# A minibinder against a DUF2846 domain-containing protein

Target, a DUF2846 domain-containing protein from Alteromonadales: MKQVWLLLSILILSGCATTHSPIPDNYNGPTSTIGSTDKRHSASKADMFFLYKVNGKLIDNSLGASRSATYGQGFSLTTSHITTAVPSSEPITLTLMGRTVYAAPVQTLSGTVYEITGDLTFTPAPDVRYVVKGTLGADYSAVWVEEIETGKIIKSKIETYENTELGFFEK

Starting binder: DSDFLRLLERIADDIERLKRRLMRRRGEERAGEAIEELFRLIEELYEAYDRDPEEAYRISERMERLIRRLLREYQ

Backbone model:
């Protein structure tokens, strides 16, 4: 009896936040997709670049998917990428994120974590495949959307020359 | 090896509790020495994890004992 509540508590603490579909229930119009990428540093560490929110609402994302895929694997990080369908031919606002990810939570505590986030508003073209890319560092960080087939960067990069390292209490 | 993985999960949970307590103390600098010791143990654990599972388990037990001591000190 109490063991069921303990397991539920663990799931809640690991970020079972409410997520929303970017496609409205009765939407029958054209769509496009937005994927994620990573840059691996080691078996236990990678920088991930992904779509975090659509129109201000949290979605199922590649950070959460990667944490689920890595659960129970110790110091071996398995990145898992979600491709998100979105309405096209009308403006949408994307919240992009780049973040350092470690396999084990204890590594996050002692390790350097960079994070950059920001919003991009554009009108996706029907049936076009997009991807979130970026780079993280102490002196420059950026996250942006590219069209996969052409390599075209959509509008501009979300970027900064300031240090994006999270503090001890923020990671 | 489910016992080891459960110990690692407990350590992660206790670390989050410790972070919240240290934050309430307004980032007290005196905990800095203990945090440095914790960081050393994390590096030792990472280095031992693949090569010596018994050592990795012993290091994890030392980490949990240190964290529990800190939780008592910073209530």
């Amino acid at each position: 009896m109490k063991q069921v509540w303990l397991l539920l508590s663990i799931l809640i603490l690991s970020g079972c936040a409410t997520t929303h579909s970017p496609i409205p229930d009765n939407y029958n119009g054209p769509t496009s997709t937005i994927g994620s990428t990573d840059k691996r540093h080691s078996a236990s560490k990678a920088d991930m670049f992904f779509l975090y929110k659509v129109n201000g609402k949290l979605i199922d994302n590649s950070l959460g998917a990667s944490r689920s895929a890595t659960y129970g694997q110790g110091f071996s990080l398995t990145t898992s990428h979600i491709t998100t369908a979105v309405p096209s031919s009308e403006p949408i606002t994307l919240t992009l994120m780049g973040r350092t990810v470690y396999a084990a939570p204890v590594q996050t505590l002692s390790g350097t974590v960079y994070e950059i986030t920001g919003d991009l508003t554009f009108t996706p073209a029907p049936d076009v495949r997009y991807v979130v890319k970026g780079t993280l560092g102490a002196d420059y960080s950026a996250v942006w959307v590219e069209e996969i087939e052409t390599g075209k960067i959509i509008k501009s990069k979300i970027e900064t020359y300031e240090n994006t390292e999270l503090g001890f209490f923020e990671k | 090896d489910s016992d080891f993985l459960r110990l690692l999960e407990r350590i992660a949970d206790d670390i989050e509790r410790l972070k919240r307590r240290l934050m309430r103390r307004r980032g007290e600098e005196r905990a800095g020495e203990a945090i440095e010791e914790l960081f050393r143990l994390i590096e030792e654990l990472y280095e031992a994890y693949d090569r010596d599972p018994e050592e990795a388990y012993r290091i994890s037990e030392r980490m949990e004992r240190l964290i529990r001591r800190l939780l008592r000190e910073y209530q």

Nothing was measured in the laboratory: all structures and binding outcomes are model predictions.

## Contacts around target Y71, F75 and L109

Round 1 changed the binder from E to D at position 9, in helix 1, where E9 lay against target Y71. Predicted engagement was comparable to that of the template, the best design so far, which stayed unchanged. D9 hydrogen-bonded to Y71, so the shorter acid apparently still reached its partner.

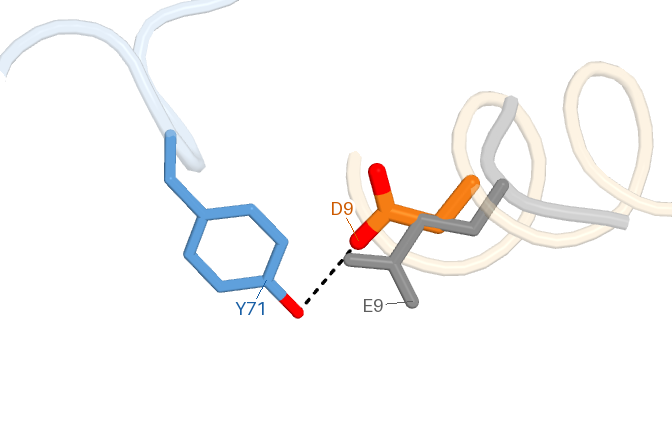
E to D at position 9 beside target Y71, with the old side chain gray, the new one orange and target residues blue. Only one of the repeated predictions is pictured each time, with dashes for its possible hydrogen bonds; the discussion ignores those that don't recur across predictions.

Round 2 changed K to L at position 19, F to M at 39 and Y to I at 49. K19 had touched target L109 and F168 and hydrogen-bonded to the K171 backbone. In helix 2, F39 had met target L109, S110 and F168, and Y49 had covered G74 and F75. Binding was predicted to be far looser, and the template stood. No reliable pose emerged, although leucine could not have kept the lysine's side-chain hydrogen bond.

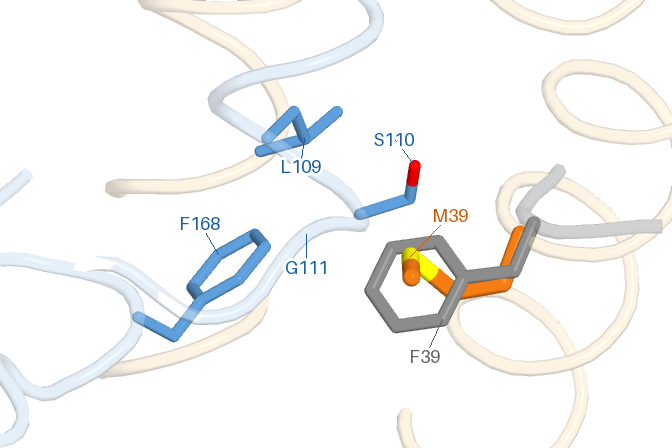
F to M at position 39, overlaid on the earlier pose, near target L109, S110 and F168.

Round 3 changed Y to E at position 46, where the helix 2 tyrosine had rested on target F75. The model made this variant the stronger binder, and it became the template. E46 still touched F75 and added a hydrogen bond to target Q107, while binder Y49 gained one to the F75 backbone. A carboxylate probably suited this spot because it could accept a bond from the glutamine amide.

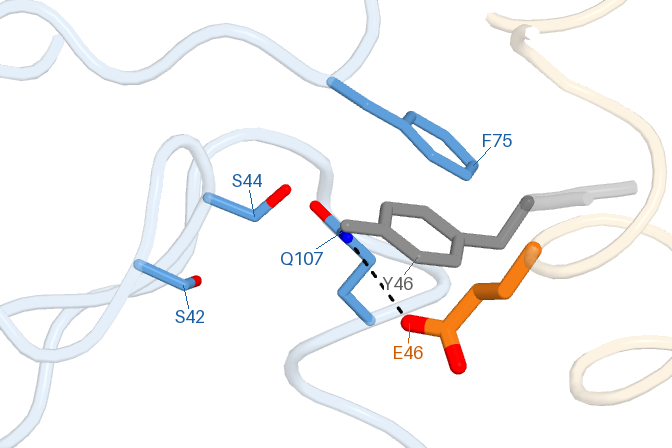
Y to E at position 46, with target S42, S44, F75 and Q107.

Round 4 changed D to S at position 1, L to A at 5, R to P at 20 and F to Q at 39. D1 and R20 had no lasting target contact, L5 grazed target G72 and G74, and F39 met L109, S110 and F168. The predicted advantage went to the variant, and all four changes were carried forward. A5 settled against G72, and Q39 hydrogen-bonded to the L109 backbone while touching S110. S1 and P20 stayed clear of the target, and binder Y49 lost its bond to F75. Pairing an amide with exposed backbone may have helped, but no change was tested alone.

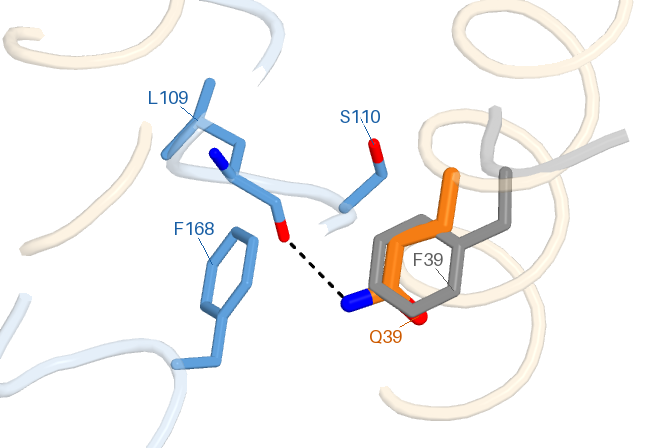
F to Q at position 39, with target L109, S110 and F168.

## Helix 1 along target P105, V106 and F169

Round 5 changed E to D at position 9, I to V at 11, L to F at 45 and Y to L at 49. E9 had touched target Y71, I11 had touched V106, and L45 and Y49 had flanked F75. The computed effect on binding was strongly unfavorable, and the set was dropped. No dependable pose was found. Since D9 had been tolerated earlier, the altered hydrophobic shapes were the likelier cause.

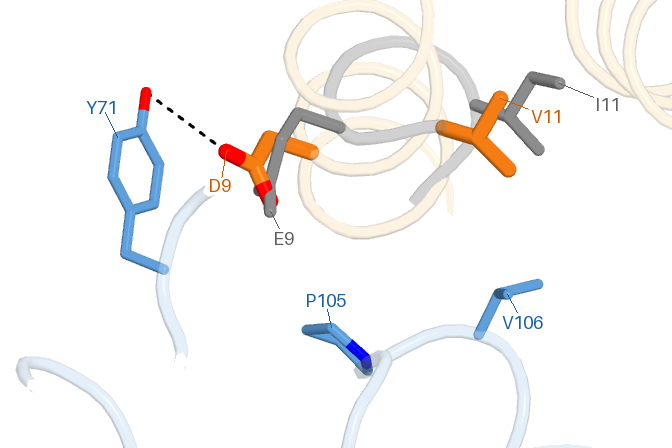
E to D at position 9 and I to V at 11, with target Y71, P105 and V106.

Round 6 changed I to W at position 11, K to R at 19, L to A at 22 and E to D at 46. I11 had contacted target V106, K19 both F168 and F169, L22 F169, and E46 F75 and Q107. The variant was predicted to be a much poorer binder and was discarded. It could not be placed with confidence, leaving crowding by tryptophan and lost cover over F169 as possibilities only.

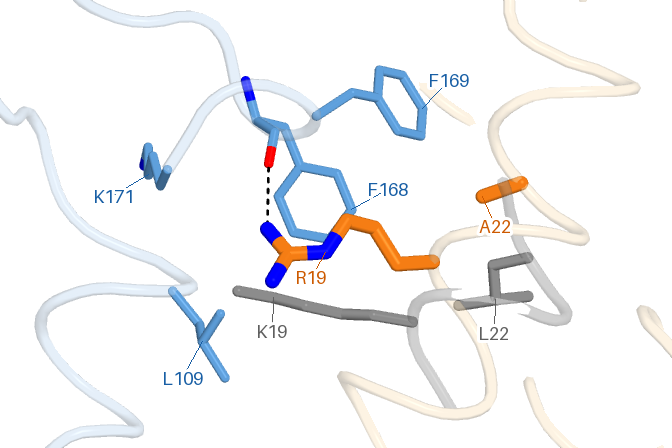
K to R at position 19 and L to A at 22, with target L109, F168, F169 and K171.

Round 7 changed A to Q at position 12, M to H at 23 and E to R at 43. A12 had touched target P105 and M23 F169, while E43 had no regular partner. Modelled engagement improved, and this variant became the template. Q12 kept P105, reached V106 and hydrogen-bonded to its backbone. H23 retained F169, R43 brushed S110, and binder E9 gained a hydrogen bond to Y71. The new backbone bond plausibly contributed, though its effect was not isolated.

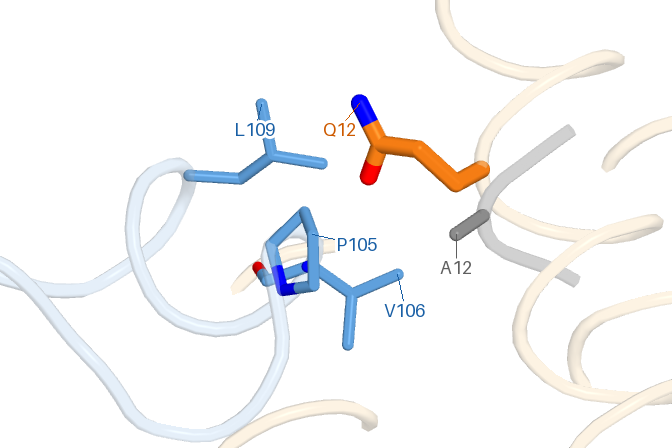
A to Q at position 12, with target P105, V106 and L109.

## Target L109, S110 and the Y71 edge

Round 8 changed I to V at position 42 and R to P at 43. I42 had sat against target L109 and S110, and R43 had skimmed S110. Predicted binding was far looser, so the template was kept. The binder adopted a different pose, with neither new residue in sustained contact. Proline may have distorted helix 2, and valine offered less reach.

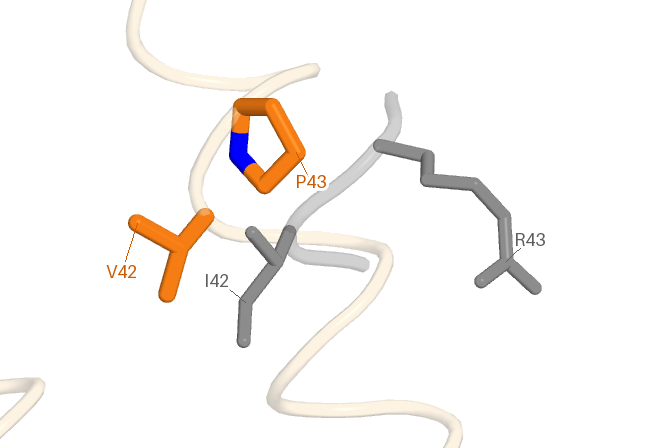
I to V at position 42 and R to P at 43, with the old binder overlaid on the new pose and no target residue near enough to draw.

Round 9 changed E to R at position 9, where E9 both touched and hydrogen-bonded to target Y71. The binder was predicted to be less potent, and the change was not kept. The pose shifted, and R9 found no stable partner. Losing the acid's hydrogen bond may have contributed.

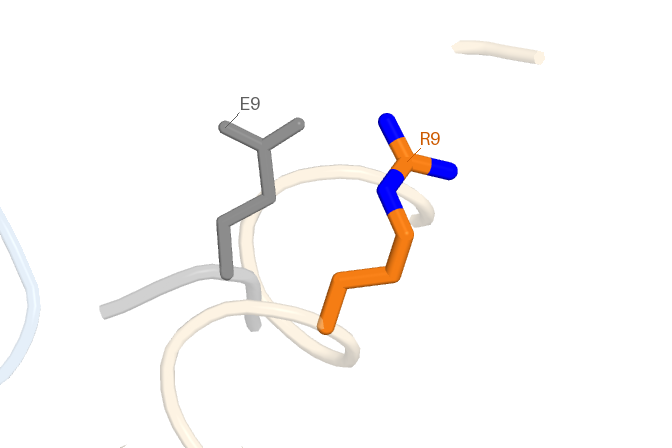
E to R at position 9, with the old binder overlaid on the new pose and no target residue near enough to draw.

Round 10 changed E to D at position 16, H to Y at 23, I to S at 35 and I to L at 42. E16 had grazed target K171, H23 had touched F169, I35 F168 and F169, and I42 L109 and S110. The template held a large predicted advantage and was retained. D16 lost contact, Y23 kept F169, and L42 added V106, but S35 only brushed F169. Binder Q12 and Q39 also lost their bonds to the target backbone. These losses, along with a small polar residue facing aromatic rings, probably outweighed the gains.

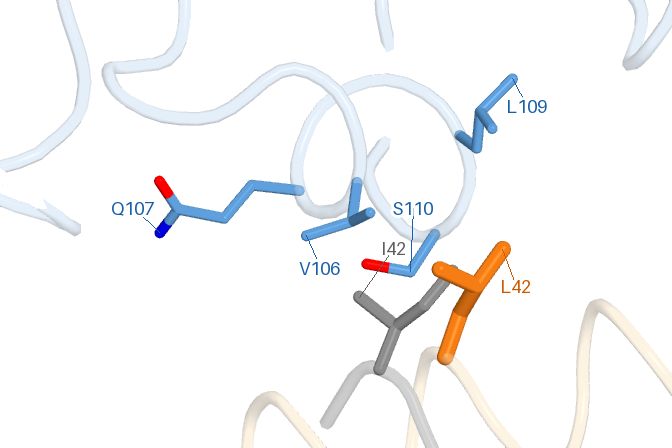
I to L at position 42, with target V106, Q107, L109 and S110.

## The surface spanning target G74, F75 and Q107

Round 11 changed L to A at position 45, which touched target F75, and P to R at 53, a helix 3 position with no persistent contact. The prediction was favorable, and both changes entered the template. A45 still met F75, and R53 lightly touched S76. Binder F4 and L8 gained target G74 and I11 gained V106, while Q12's packing with V106 and K19's with F168 lapsed. The smaller alanine may have let helix 1 settle closer, but the two changes were not separated.

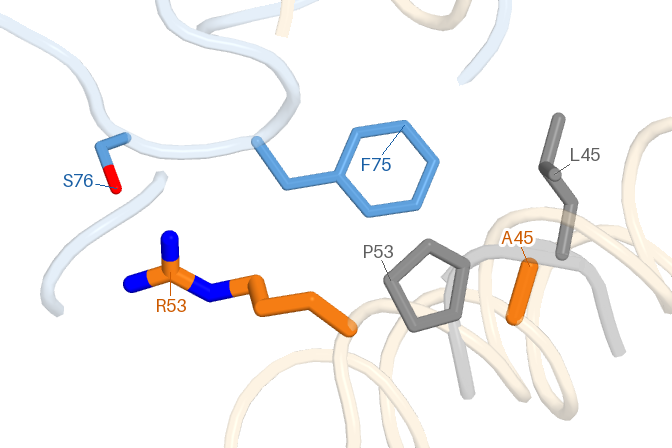
L to A at position 45 and P to R at 53, with target F75 and S76.

Round 12 changed K to L at position 19, I to F at 35 and E to Y at 46. K19 had touched target L109 and F169 and bonded to the K171 backbone, I35 had touched F168, and E46 had bonded to Q107. This was predicted to be a much poorer binder and was set aside. No trustworthy pose resulted, though the return to tyrosine undid the gain of round 3 in principle.

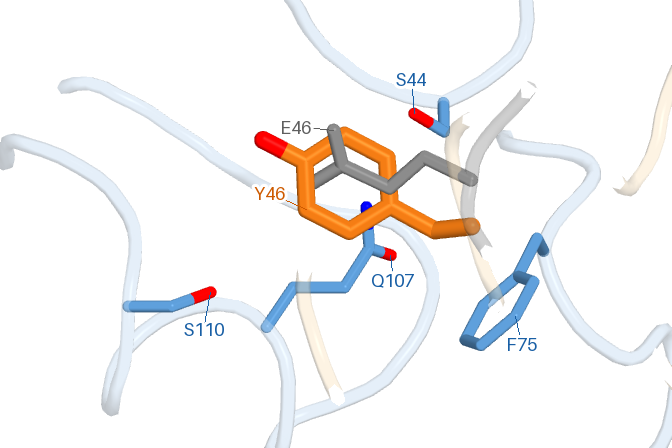
E to Y at position 46, with target S44, F75, Q107 and S110.

Round 13 changed E to R at position 9, D to L at 14 and I to A at 15. E9 had bonded to target Y71, D14 had no consistent contact, and I15 had covered V106 and L109. Predicted engagement was about equal, and the template remained. R9 and L14 lacked steady partners, A15 only grazed L109, and binder I42 gained Q107. The contacts did not explain the tie, but the Y71 bond appeared dispensable in this setting.

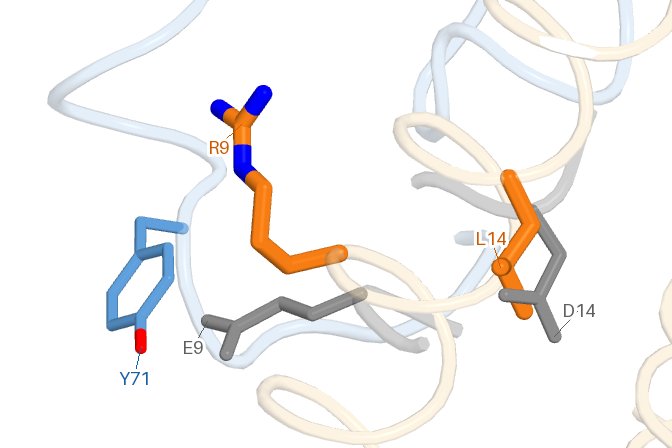
E to R at position 9 and D to L at 14, with target Y71.

Round 14 changed E to K at position 46, where E46 touched and hydrogen-bonded to target Q107. Binding was computed to be far looser, and E46 was kept. K46 lay against F75 without the Q107 bond. Binder L8 lost G74, I15 lost V106, and E9 lost its bond to Y71. The site probably needed a hydrogen-bond acceptor, which the lysine side chain could not supply.

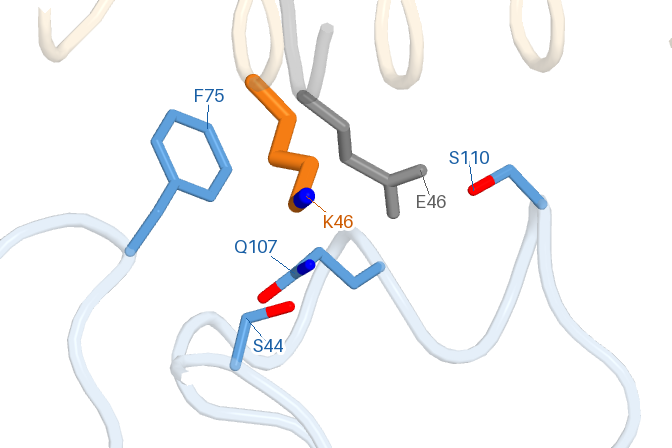
E to K at position 46, with target S44, F75, Q107 and S110.

Round 15 changed F to Y at position 4, L to F at 8, E to V at 9 and E to D at 46. F4 and L8 had covered target G74 and F75, E9 had bonded to Y71, and E46 to Q107. The variant was predicted to be far less potent and was not adopted. Y4 lost contact, F8 added A104, V9 touched Y71 without a hydrogen bond, and D46 bonded to target S44 and Q107. An acid at 46 was thus not sufficient, and the losses in helix 1 may have dominated.

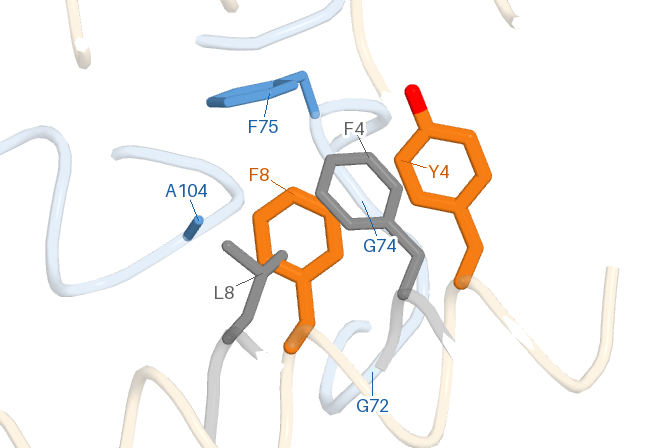
L to F at position 8 and F to Y at 4, with target G72, G74, F75 and A104.

## The complete interface

The best design came from round 11 and included the changes of rounds 3, 4 and 7. It had a confidently modelled interface and was predicted to bind far better than the starting binder.

Final binder: SSDFARLLERIQDDIERLKPRLHRRRGEERAGEAIEELQRLIREAEEAYDRDREEAYRISERMERLIRRLLREYQ

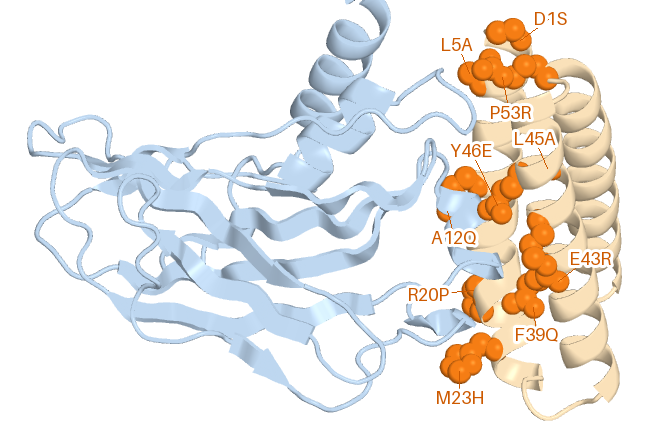
The final complex, with the target pale blue, the binder pale orange and side chains that differ from the start as orange spheres.

The predictions favored hydrophobic cover on three target patches. Binder F4, L8, a small A45 and Y49 surrounded G74 and F75. I11, I15 and I42 lay along V106 and L109, although alanine at 15 was tolerated in one combination. L22, H23 and I35 met F168 and F169.

They also favored polar side chains that reached hydrogen-bonding partners. The clearest case was E46 with target Q107, where glutamate outperformed both tyrosine and lysine in single changes. Binder Q12, K19, Q39 and Y49 bonded to the target backbone at V106, K171, L109 and Q73, respectively. An acid at position 9 suited Y71 but was not always required.

The predictions argued most directly against lysine at 46. Proline at 43, serine at 35, leucine at 19 and replacements of Y49 also appeared only in much poorer designs, but always alongside other changes, so their individual costs remained uncertain.